Student: One arginine stands out in this site. It belongs to the Arg-His-Gly signature of the histidine phosphatase family, and the target is fructose-2,6-bisphosphatase from Bacillales. The binder is a helical minibinder of 85 residues.
Target sequence: MRIILIRHGQTDENKENRYLGHFDSPLNNTGREQVEGLVESLKKLEARGICYSSDLLRAVETSKIICHAFSLDLKVYPDLRELHFGDWDCHTYDELNEKNSVGLHRWISNPFEYSPPNGETLTELGARVDRWIKQNIFLNGGEDCLVVSHGGPIRWILSKWLLNDESQFWNVQNIRHGEGLILEVDVIRNIWKHKGNI
Starting binder: MSEKERESKKRQKEHAKKLDKILEEFKKTKDFEKFEEKFKELLEEVHDPKDRKEFKKYAEKKAKSLPPDMGKALKRVTYANLYSF

This is the structural model for those sequences.
């Protein structure tokens, strides 16, 4: 089966280099333009199947533009949300580093064990993304689909499922807003291949 | 050593050389904004996960060996741009 994995379009918080978790920002004008450009690329791929999306507004707005262009059904899932950043939500690296440099760098060094205060660990994000994959990719028999999500879940999929090495989380590509990855999945053998970008 | 390993090591050396050049320019100009812009442009050329891992290791090691102000600047742009969501 083919999976087109898509990072939502830009928001103002993304433009300002802020960590953005559950804060429910809409696309900005650049974000909408990015998604319209992505639609043109998706036409060349003959995009088809169900569009799965995070239920956060920036992902829903992205997926609605796509689903309208291709007459696709949309299903939304909280399991595809970005990392819950808790108290760090909407802050820049510099703001967090000034306030608590030790806590920030401890998290960067070991995000599987540590979380942003009142947020979630990468282990917890991974568990919910893995649950979603098992239920919607493996159990539902492998029709082509699109998945609109965020930087964290996409990097988790690339590290855990594509590379079979979750320790690569910080090393895998963090695709740009409004970009996509073409993945091919043999659901019987659990073999994942990266076929291209956009 | 395979052909893929030789090409990867060549890319890693080219990435390191480009970062060193950006750092020398920053040393002369003290322009943090241009330094970060150039760093981001270089990072976008580093696609392969192994190359990104080696680039991060090089940048972190380099930051420790630089004068404190340059080391802090390099550490800041590395962390803000490589460990983002």
């Amino acid at each position: 089966m083919r999976i087109i994995l898509i990072r939502h379009g830009q928001t103002d918080e993304n433009k300002e280099n802020r960590y953005l978790g559950h804060f429910d920002s809409p696309l900005n004008n650049t974000g909408r333009e990015q998604v319209e450009g992505l639609v043109e690329s998706l036409k060349k791929l003959e995009a088809r199947g169900i569009c799965y999306s995070s239920d956060l507004l920036r992902a829903v707005e992205t997926s609605k533009i796509i689903c309208h262009a291709f007459s696709l059904d949309l299903k939304v899932y909280p399991d595809l949300r970005e990392l819950h950043f808790g108290d760090w939500d909407c802050h820049t690296y510099d703001e967090l580093n000034e306030k608590n440099s030790v806590g920030l760098h401890r998290w960067i060094s070991n995000p599987f064990e540590y979380s942003p205060p009142n947020g979630e660990t990468l282990t917890e994000l991974g568990a919910r993304v893995d649950r979603w994959i098992k239920q919607n990719i493996f159990l539902n028999g492998g029709e082509d689909c699109l998945v609109v999500s965020h930087g964290g879940p996409i990097r988790w999929i690339l590290s855990k499922w594509l590379l079979n090495d979750e320790s690569q989380f910080w090393n895998v590509q963090n695709i740009r807003h409004g970009e996509g990855l073409i993945l091919e999945v043999d659901v019987i053998r659990n073999i994942w291949k990266h076929k291209g970008n956009i | 050593m395979s052909e893929k390993e030789r090409e990867s090591k060549k890319r890693q050396k080219e990435h390191a050389k480009k970062l060193d050049k950006i750092l020398e320019e920053f040393k002369k100009t003290k322009d943090f904004e241009k330094f970060e812009e150039k760093f981001k442009e270089l990072l976008e050329e580093v696609h392969d996960p192994k190359d990104r891992k080696e680039f991060k290791k090089y940048a972190e090691k380099k930051a420790k060996s630089l004068p404190p102000d340059m080391g802090k600047a390099l550490k800041r742009v590395t962390y803000a741009n490589l460990y983002s969501f």
How does the binder meet that arginine?

Tutor: Through its last residue. The backbone of binder Phe85 hydrogen-bonds to target Arg7, and the Phe85 ring sits among target residues that include Leu83, Trp107, Phe169 and Trp170. Binder helix 4 lies against target Tyr93, Asp94, His105 and Ile108, while helices 2 and 3 face the stretch from Asn171 to Arg176. The structures and the binding outcomes discussed here are all computed predictions, not measurements. Each mutant is compared with the running best and replaces it only if it ranks ahead.

Student: Take K40I + P49L first. What do the old residues do?

Tutor: Lys40, on helix 2, only grazes target Asn17. Pro49, on helix 3, rests against target Leu163, Asn171 and Val172. The double mutant is disfavored by the calculation, so the start remains the running best. Ile40 has no steady contact, and Leu49 keeps all three of proline's neighbors. Binder Arg52 does lose its contact with Asn171, but the contacts don't settle which substitution is to blame.

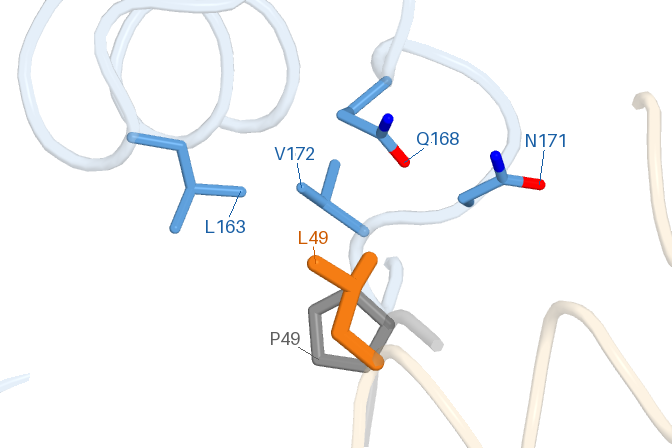
Close-up of P49L, with the old side chain gray, the new one orange, and target Leu163, Gln168, Asn171 and Val172 blue. Each close-up shows one of several predicted models, with close polar atoms joined by dashes; only those that persist from model to model count as bonds in the text.

Student: Next, Y79K + Y83F. Both tyrosines are near the binder's end.

Tutor: Tyr79, on helix 4, touches target Tyr93, His105 and Ile108. Tyr83, in the final loop, lies against Ile108 and Trp170, and its backbone hydrogen-bonds to Tyr19. Predicted affinity falls sharply, and the running best stands. Phe83 keeps every listed contact of Tyr83, whereas Lys79 reaches only Tyr93. A likely reason is that a charged, flexible chain replaces an aromatic ring, though the pair is not separated here.

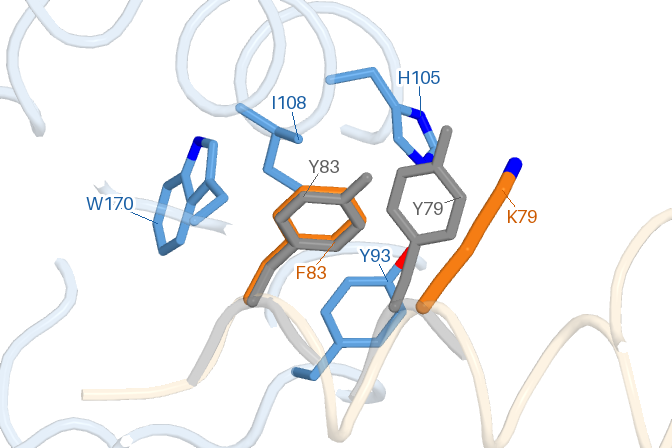
Close-up of Y79K and Y83F, with target Tyr93, His105, Ile108 and Trp170.

Student: What about R76Y + F85N, which changes the terminal residue itself?

Tutor: Arg76, on helix 4, forms a salt bridge with target Asp94, and Phe85 fills the pocket described at the outset. By the model, this mutant is far less likely to bind, and it is set aside. Tyr76 still touches Asp94, and Tyr93 too, but has no charge to pair with. Asn85 keeps the backbone bond to Arg7 and gains hydrogen bonds to Glu82 and the backbone of Leu20, yet loses Trp107, Phe169 and Trp170. Swapping a large aromatic for a small polar group probably hurts, but R76Y may share the blame.

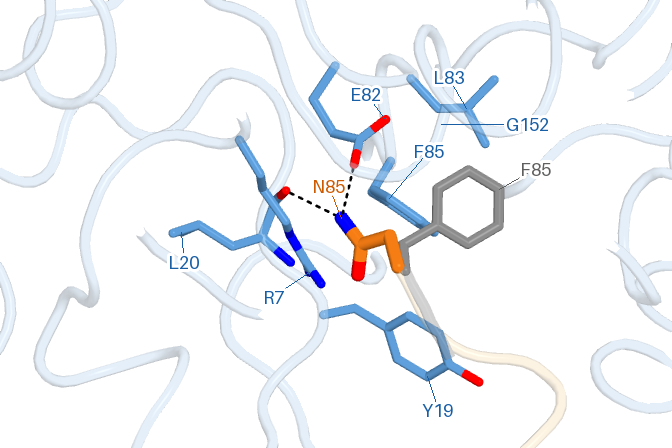
Close-up of F85N, with target Arg7, Tyr19, Leu20, Glu82, Leu83, Phe85 and Gly152.

Student: L82M is a quieter substitution. Does Leu82 do much?

Tutor: Very little: near the end of helix 4, it makes only marginal contact with target Arg155 and Trp170. The mutant comes out ahead in the prediction, and Met82 joins the running best. Met82's own contacts are just as marginal. Arg52 now also touches Gln173, but nothing here really explains the gain.

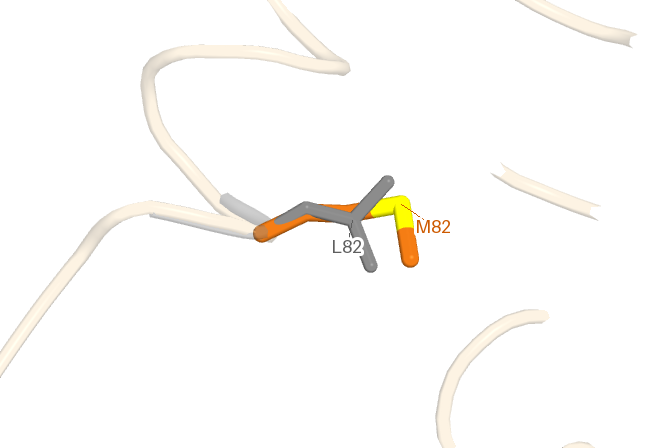
Close-up of L82M, where no target residue is close enough to be drawn.

Student: And K56Y + Y79F?

Tutor: Lys56, on helix 3, hydrogen-bonds to target Asn171, and Tyr79 has the three neighbors already named. The pair is strongly disfavored by the calculation, leaving the Met82 design in place. Tyr56 loses the hydrogen bond and merely brushes Trp170 and Asn171. Phe79 keeps Tyr93 and His105 but not Ile108. Losing lysine's charged, polar reach may matter, as may losing tyrosine's hydroxyl; the mutant can't tell them apart.

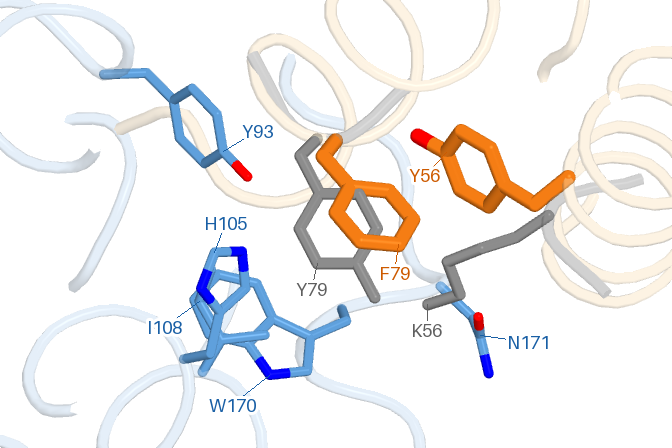
Close-up of K56Y and Y79F, with target Tyr93, His105, Ile108, Trp170 and Asn171.

Student: Glu44 has a salt bridge with target Arg176 from helix 2. What does E44N do?

Tutor: It makes essentially no difference: the mutant is level with the running best in the prediction and isn't carried forward. Asn44 still lies against Arg176, without the charge pairing. Arg52 gains a hydrogen bond to the backbone of Val172, while Lys56 loses its bond to Asn171. The salt bridge is probably worth little here.

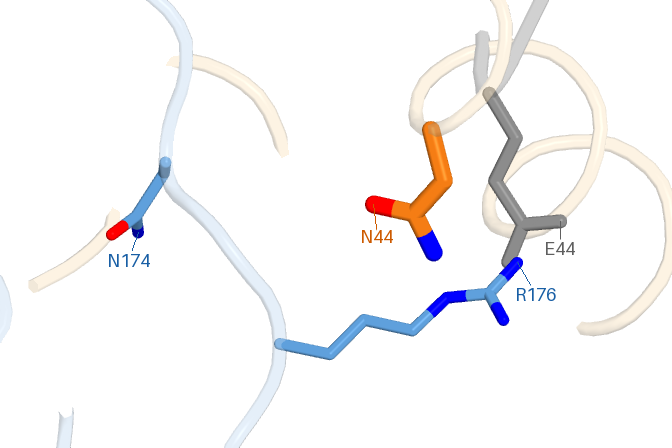
Close-up of E44N, with target Asn174 and Arg176.

Student: Now A80E + Y83F. Ala80 is on helix 4, isn't it?

Tutor: Yes, touching target Tyr93, while Tyr83 keeps its place by Ile108 and Trp170. This mutant comes out behind in the prediction, so both original residues stay. Glu80 turns to Asn17 and gives up Tyr93. Phe83 keeps its side-chain neighbors, but the backbone bond to Tyr19 is gone. One plausible cause is the new negative charge on a helix face that lies near Asp94.

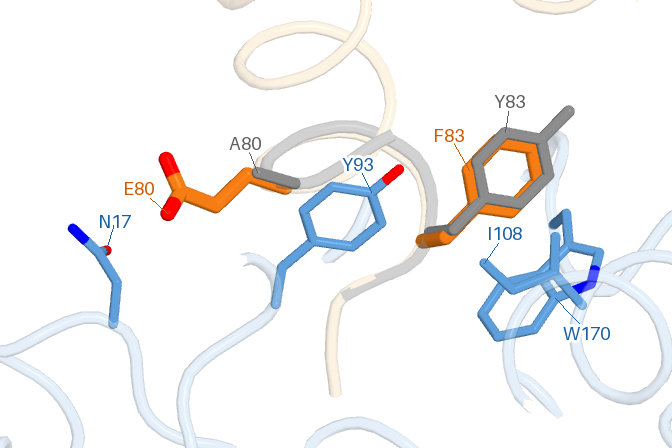
Close-up of A80E and Y83F, with target Asn17, Tyr93, Ile108 and Trp170.

Student: K40W + Y79L puts a big ring on helix 2 and takes one off helix 4. How does it fare?

Tutor: Lys40 has only its slight contact with Asn17 to lose, Tyr79 its three partners. Predicted affinity falls by a wide margin, and the running best is unchanged. Trp40 finds Arg176, but Leu79 reaches only Tyr93, and the backbone bond from Tyr83 to Tyr19 disappears. Leucine is greasy but not aromatic, which may be why it can't stand in for tyrosine; K40W clouds the reading.

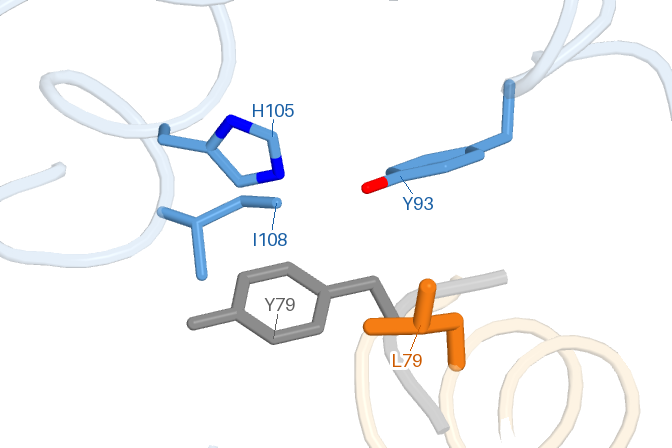
Close-up of Y79L, with target Tyr93, His105 and Ile108.

Student: R76K + Y83L keeps the positive charge at 76. Is that enough?

Tutor: Arg76 pairs with Asp94, and Tyr83 touches Ile108 and Trp170. Even so, the mutant is much less likely to bind, by the model, and is dropped. Lys76 does keep the salt bridge and also touches Tyr93. Leu83 keeps both side-chain neighbors but loses the backbone bond to Tyr19. The missing aromatic ring at 83 is a reasonable suspect, not a proven one.

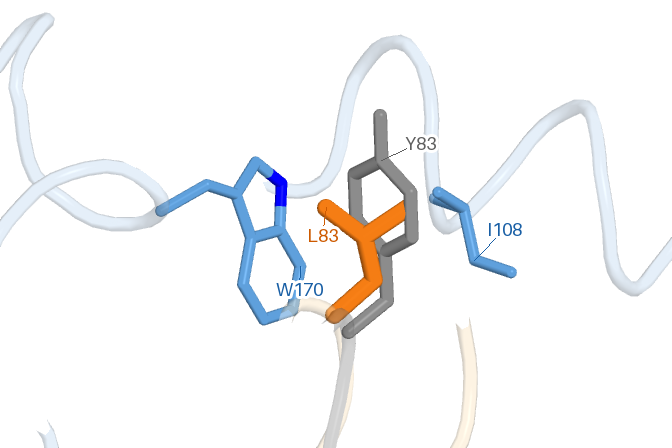
Close-up of Y83L, with target Ile108 and Trp170.

Student: What about P49R + R76E, which adds one charge and reverses another?

Tutor: Pro49 touches Leu163, Asn171 and Val172; Arg76 has its salt bridge with Asp94. The pair falls far behind in the prediction and goes no further. Arg49 gains a hydrogen bond to Gln168 but leaves Val172. Glu76 sits close to Asp94, negative beside negative, and that repulsion is the likeliest problem, although P49R could add to it.

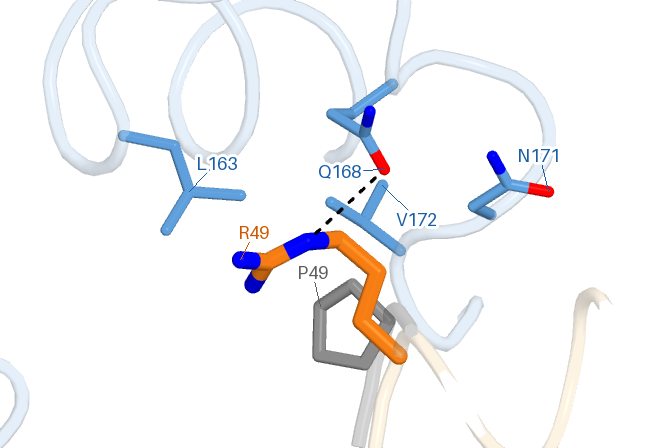
Close-up of P49R, with target Leu163, Gln168, Asn171 and Val172.

Student: Y79V comes alone, so it should be easier to read.

Tutor: It is. Tyr79 again starts with Tyr93, His105 and Ile108. The calculation disfavors the mutant, and tyrosine stays. Val79 touches only Tyr93, and Tyr83 loses its backbone bond to Tyr19. Valine is probably too small to cover what the tyrosine ring covers.

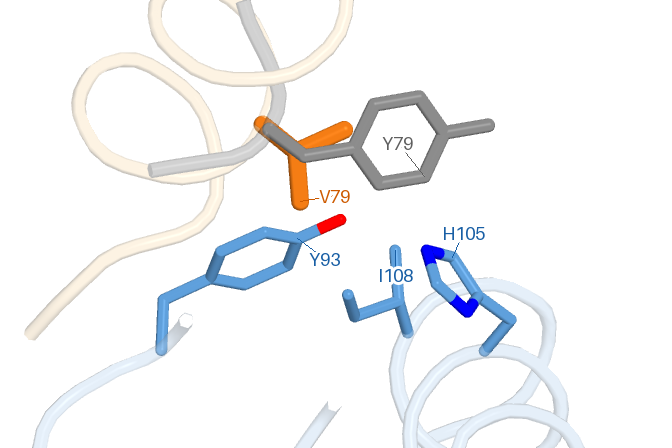
Close-up of Y79V, with target Tyr93, His105 and Ile108.

Student: R52Y + M82L also returns position 82 to leucine. What is at stake?

Tutor: Arg52, on helix 3, hydrogen-bonds to the backbone of Asn171 and touches Asn171 and Gln173. Met82 has only its faint contacts. Predicted affinity falls, so Arg52 and Met82 remain. Tyr52 touches Asn171, Val172 and Gln173 but loses the hydrogen bond, and Pro49 loses all three of its partners. Losing arginine's charged, polar group may be the cause, but two substitutions are in play.

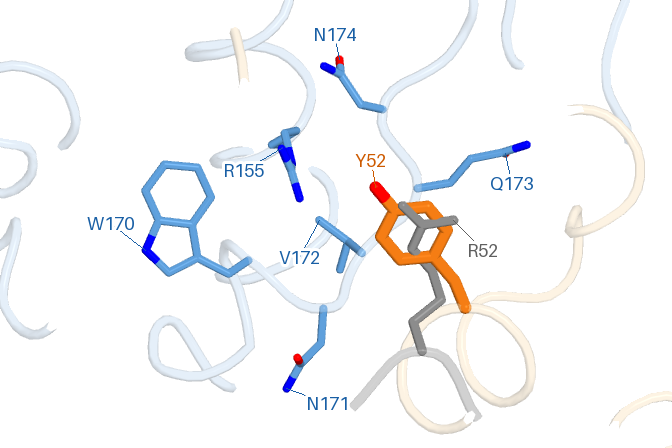
Close-up of R52Y, with target Arg155, Trp170, Asn171, Val172, Gln173 and Asn174.

Student: Then R52Y by itself, with Met82 kept?

Tutor: The same arginine contacts are at risk, and the mutant is again less likely to bind, by the model. The running best holds. Tyr52 keeps only Asn171, without the hydrogen bond, and Pro49 loses Leu163 and Val172. New backbone bonds from Leu43, Met82 and Ser84 evidently don't compensate. So R52Y is unfavorable on its own, plausibly because tyrosine lacks arginine's charge and hydrogen-bonding capacity.

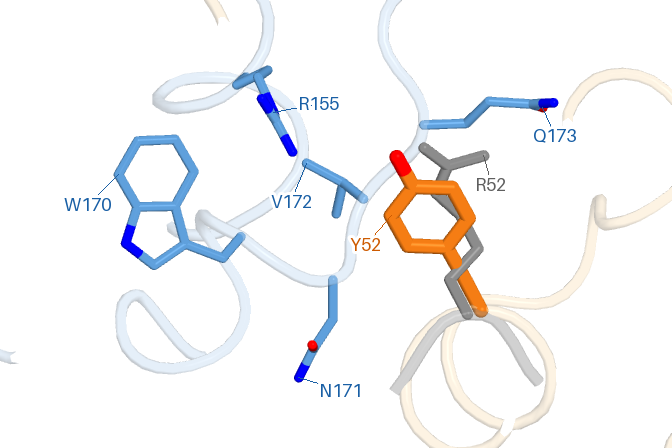
Close-up of R52Y, with target Arg155, Trp170, Asn171, Val172 and Gln173.

Student: K56R + Y83F brings Phe83 back with a different partner. What happens?

Tutor: Lys56 hydrogen-bonds to Asn171, and Tyr83 has Ile108, Trp170 and its backbone bond to Tyr19. The pair is favored by the calculation, so Arg56 and Phe83 enter the running best. Arg56 keeps the bond to Asn171, and Phe83 keeps everything listed for Tyr83. Since the contacts hardly change, they don't explain the rise, nor which substitution drives it.

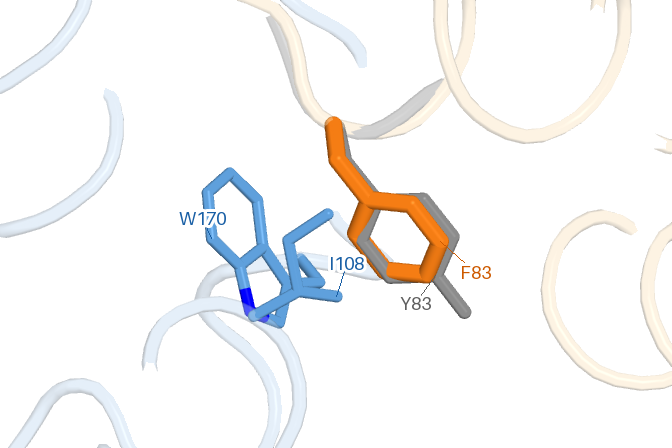
Close-up of Y83F, with target Ile108 and Trp170.

Student: Now A80R + S84Q, two longer side chains.

Tutor: Ala80 touches Tyr93, and the backbone of Ser84, in the final loop, hydrogen-bonds to Arg155. This mutant comes out ahead in the prediction, and both substitutions are carried forward. Arg80 keeps Tyr93 and adds a salt bridge with Asp94, plus a backbone bond to Asn17. Gln84 keeps the backbone bond to Arg155, touches Tyr19, and hydrogen-bonds to Asn17 through its side chain. Opposite charges and added polar reach probably help, in unknown shares.

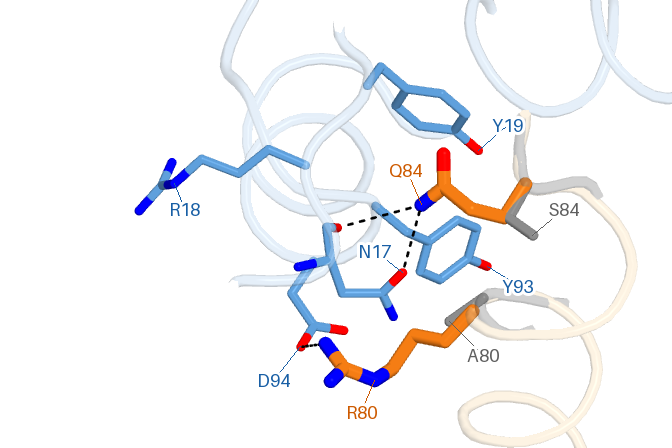
Close-up of A80R and S84Q, with target Asn17, Arg18, Tyr19, Tyr93 and Asp94.

Student: And H47L + R76H?

Tutor: His47, in the loop before helix 3, hydrogen-bonds to Gln173, and Arg76 pairs with Asp94. The mutant is disfavored by the calculation, and the running best stays put. Leu47 can only skim Gln173. His76 hydrogen-bonds to Asp94 and touches Tyr93, but the salt bridge goes, as do the bonds from Arg80 and Gln84 to Asn17. Less polar pairing is a fair guess at the cause, with the two substitutions unresolved.

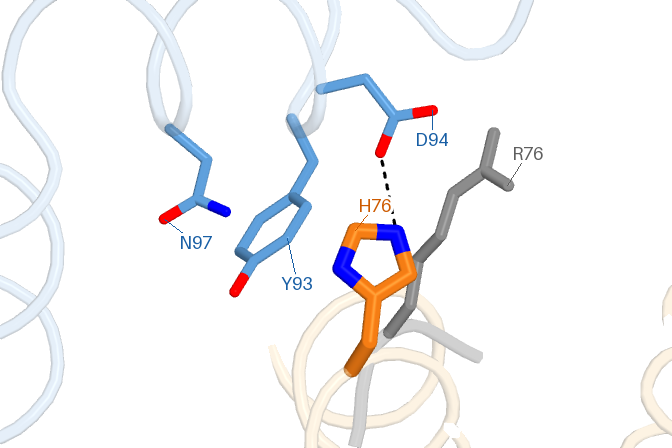
Close-up of R76H, with target Tyr93, Asp94 and Asn97.

Student: Which design is the overall best, then?

Tutor: The one carrying K56R, A80R, L82M, Y83F and S84Q. It ranks far ahead of the start in the prediction, though whether it really binds is unknown.
Final binder: MSEKERESKKRQKEHAKKLDKILEEFKKTKDFEKFEEKFKELLEEVHDPKDRKEFRKYAEKKAKSLPPDMGKALKRVTYRNMFQF

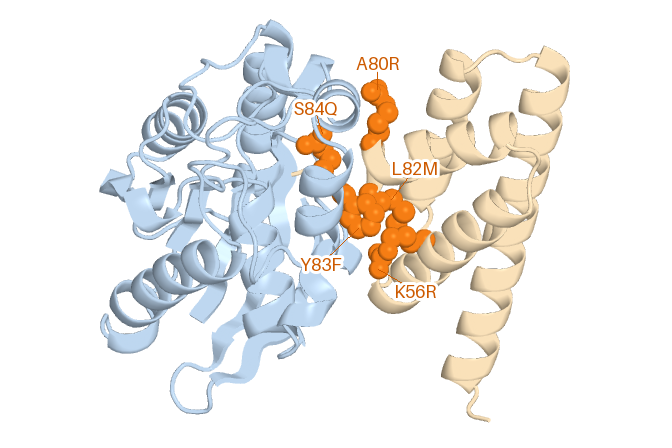
The whole final complex, with the target pale blue, the binder pale orange, and the side chains that differ from the start shown as orange spheres.

Student: What does this target want from a binder?

Tutor: The predictions favor an aromatic end to the binder. Position 79 wants tyrosine, beside Tyr93, His105 and Ile108: lysine, phenylalanine, leucine and valine all rank lower there, though only valine is tested alone. Position 85 appears to want phenylalanine in its largely aromatic pocket; asparagine fails, but alongside R76Y. At 83, phenylalanine is acceptable, while leucine appears only in a mutant that falls.

Near Asp94, positive charge looks right. Arg76 outranks tyrosine, lysine, glutamate and histidine, always with a second substitution present, so its exact worth is uncertain. Arg80 rises together with Gln84, whereas Glu80 falls together with Phe83. Negative charge on this face is best avoided.

Around Asn171, Arg52 is the clearest case, since tyrosine is worse there even alone. Position 56 seems to suit a long, positive side chain that can hydrogen-bond, and proline at 49 is the safer choice, though both rest on paired substitutions. Glu44 looks replaceable, and the benefit of Met82 remains unexplained.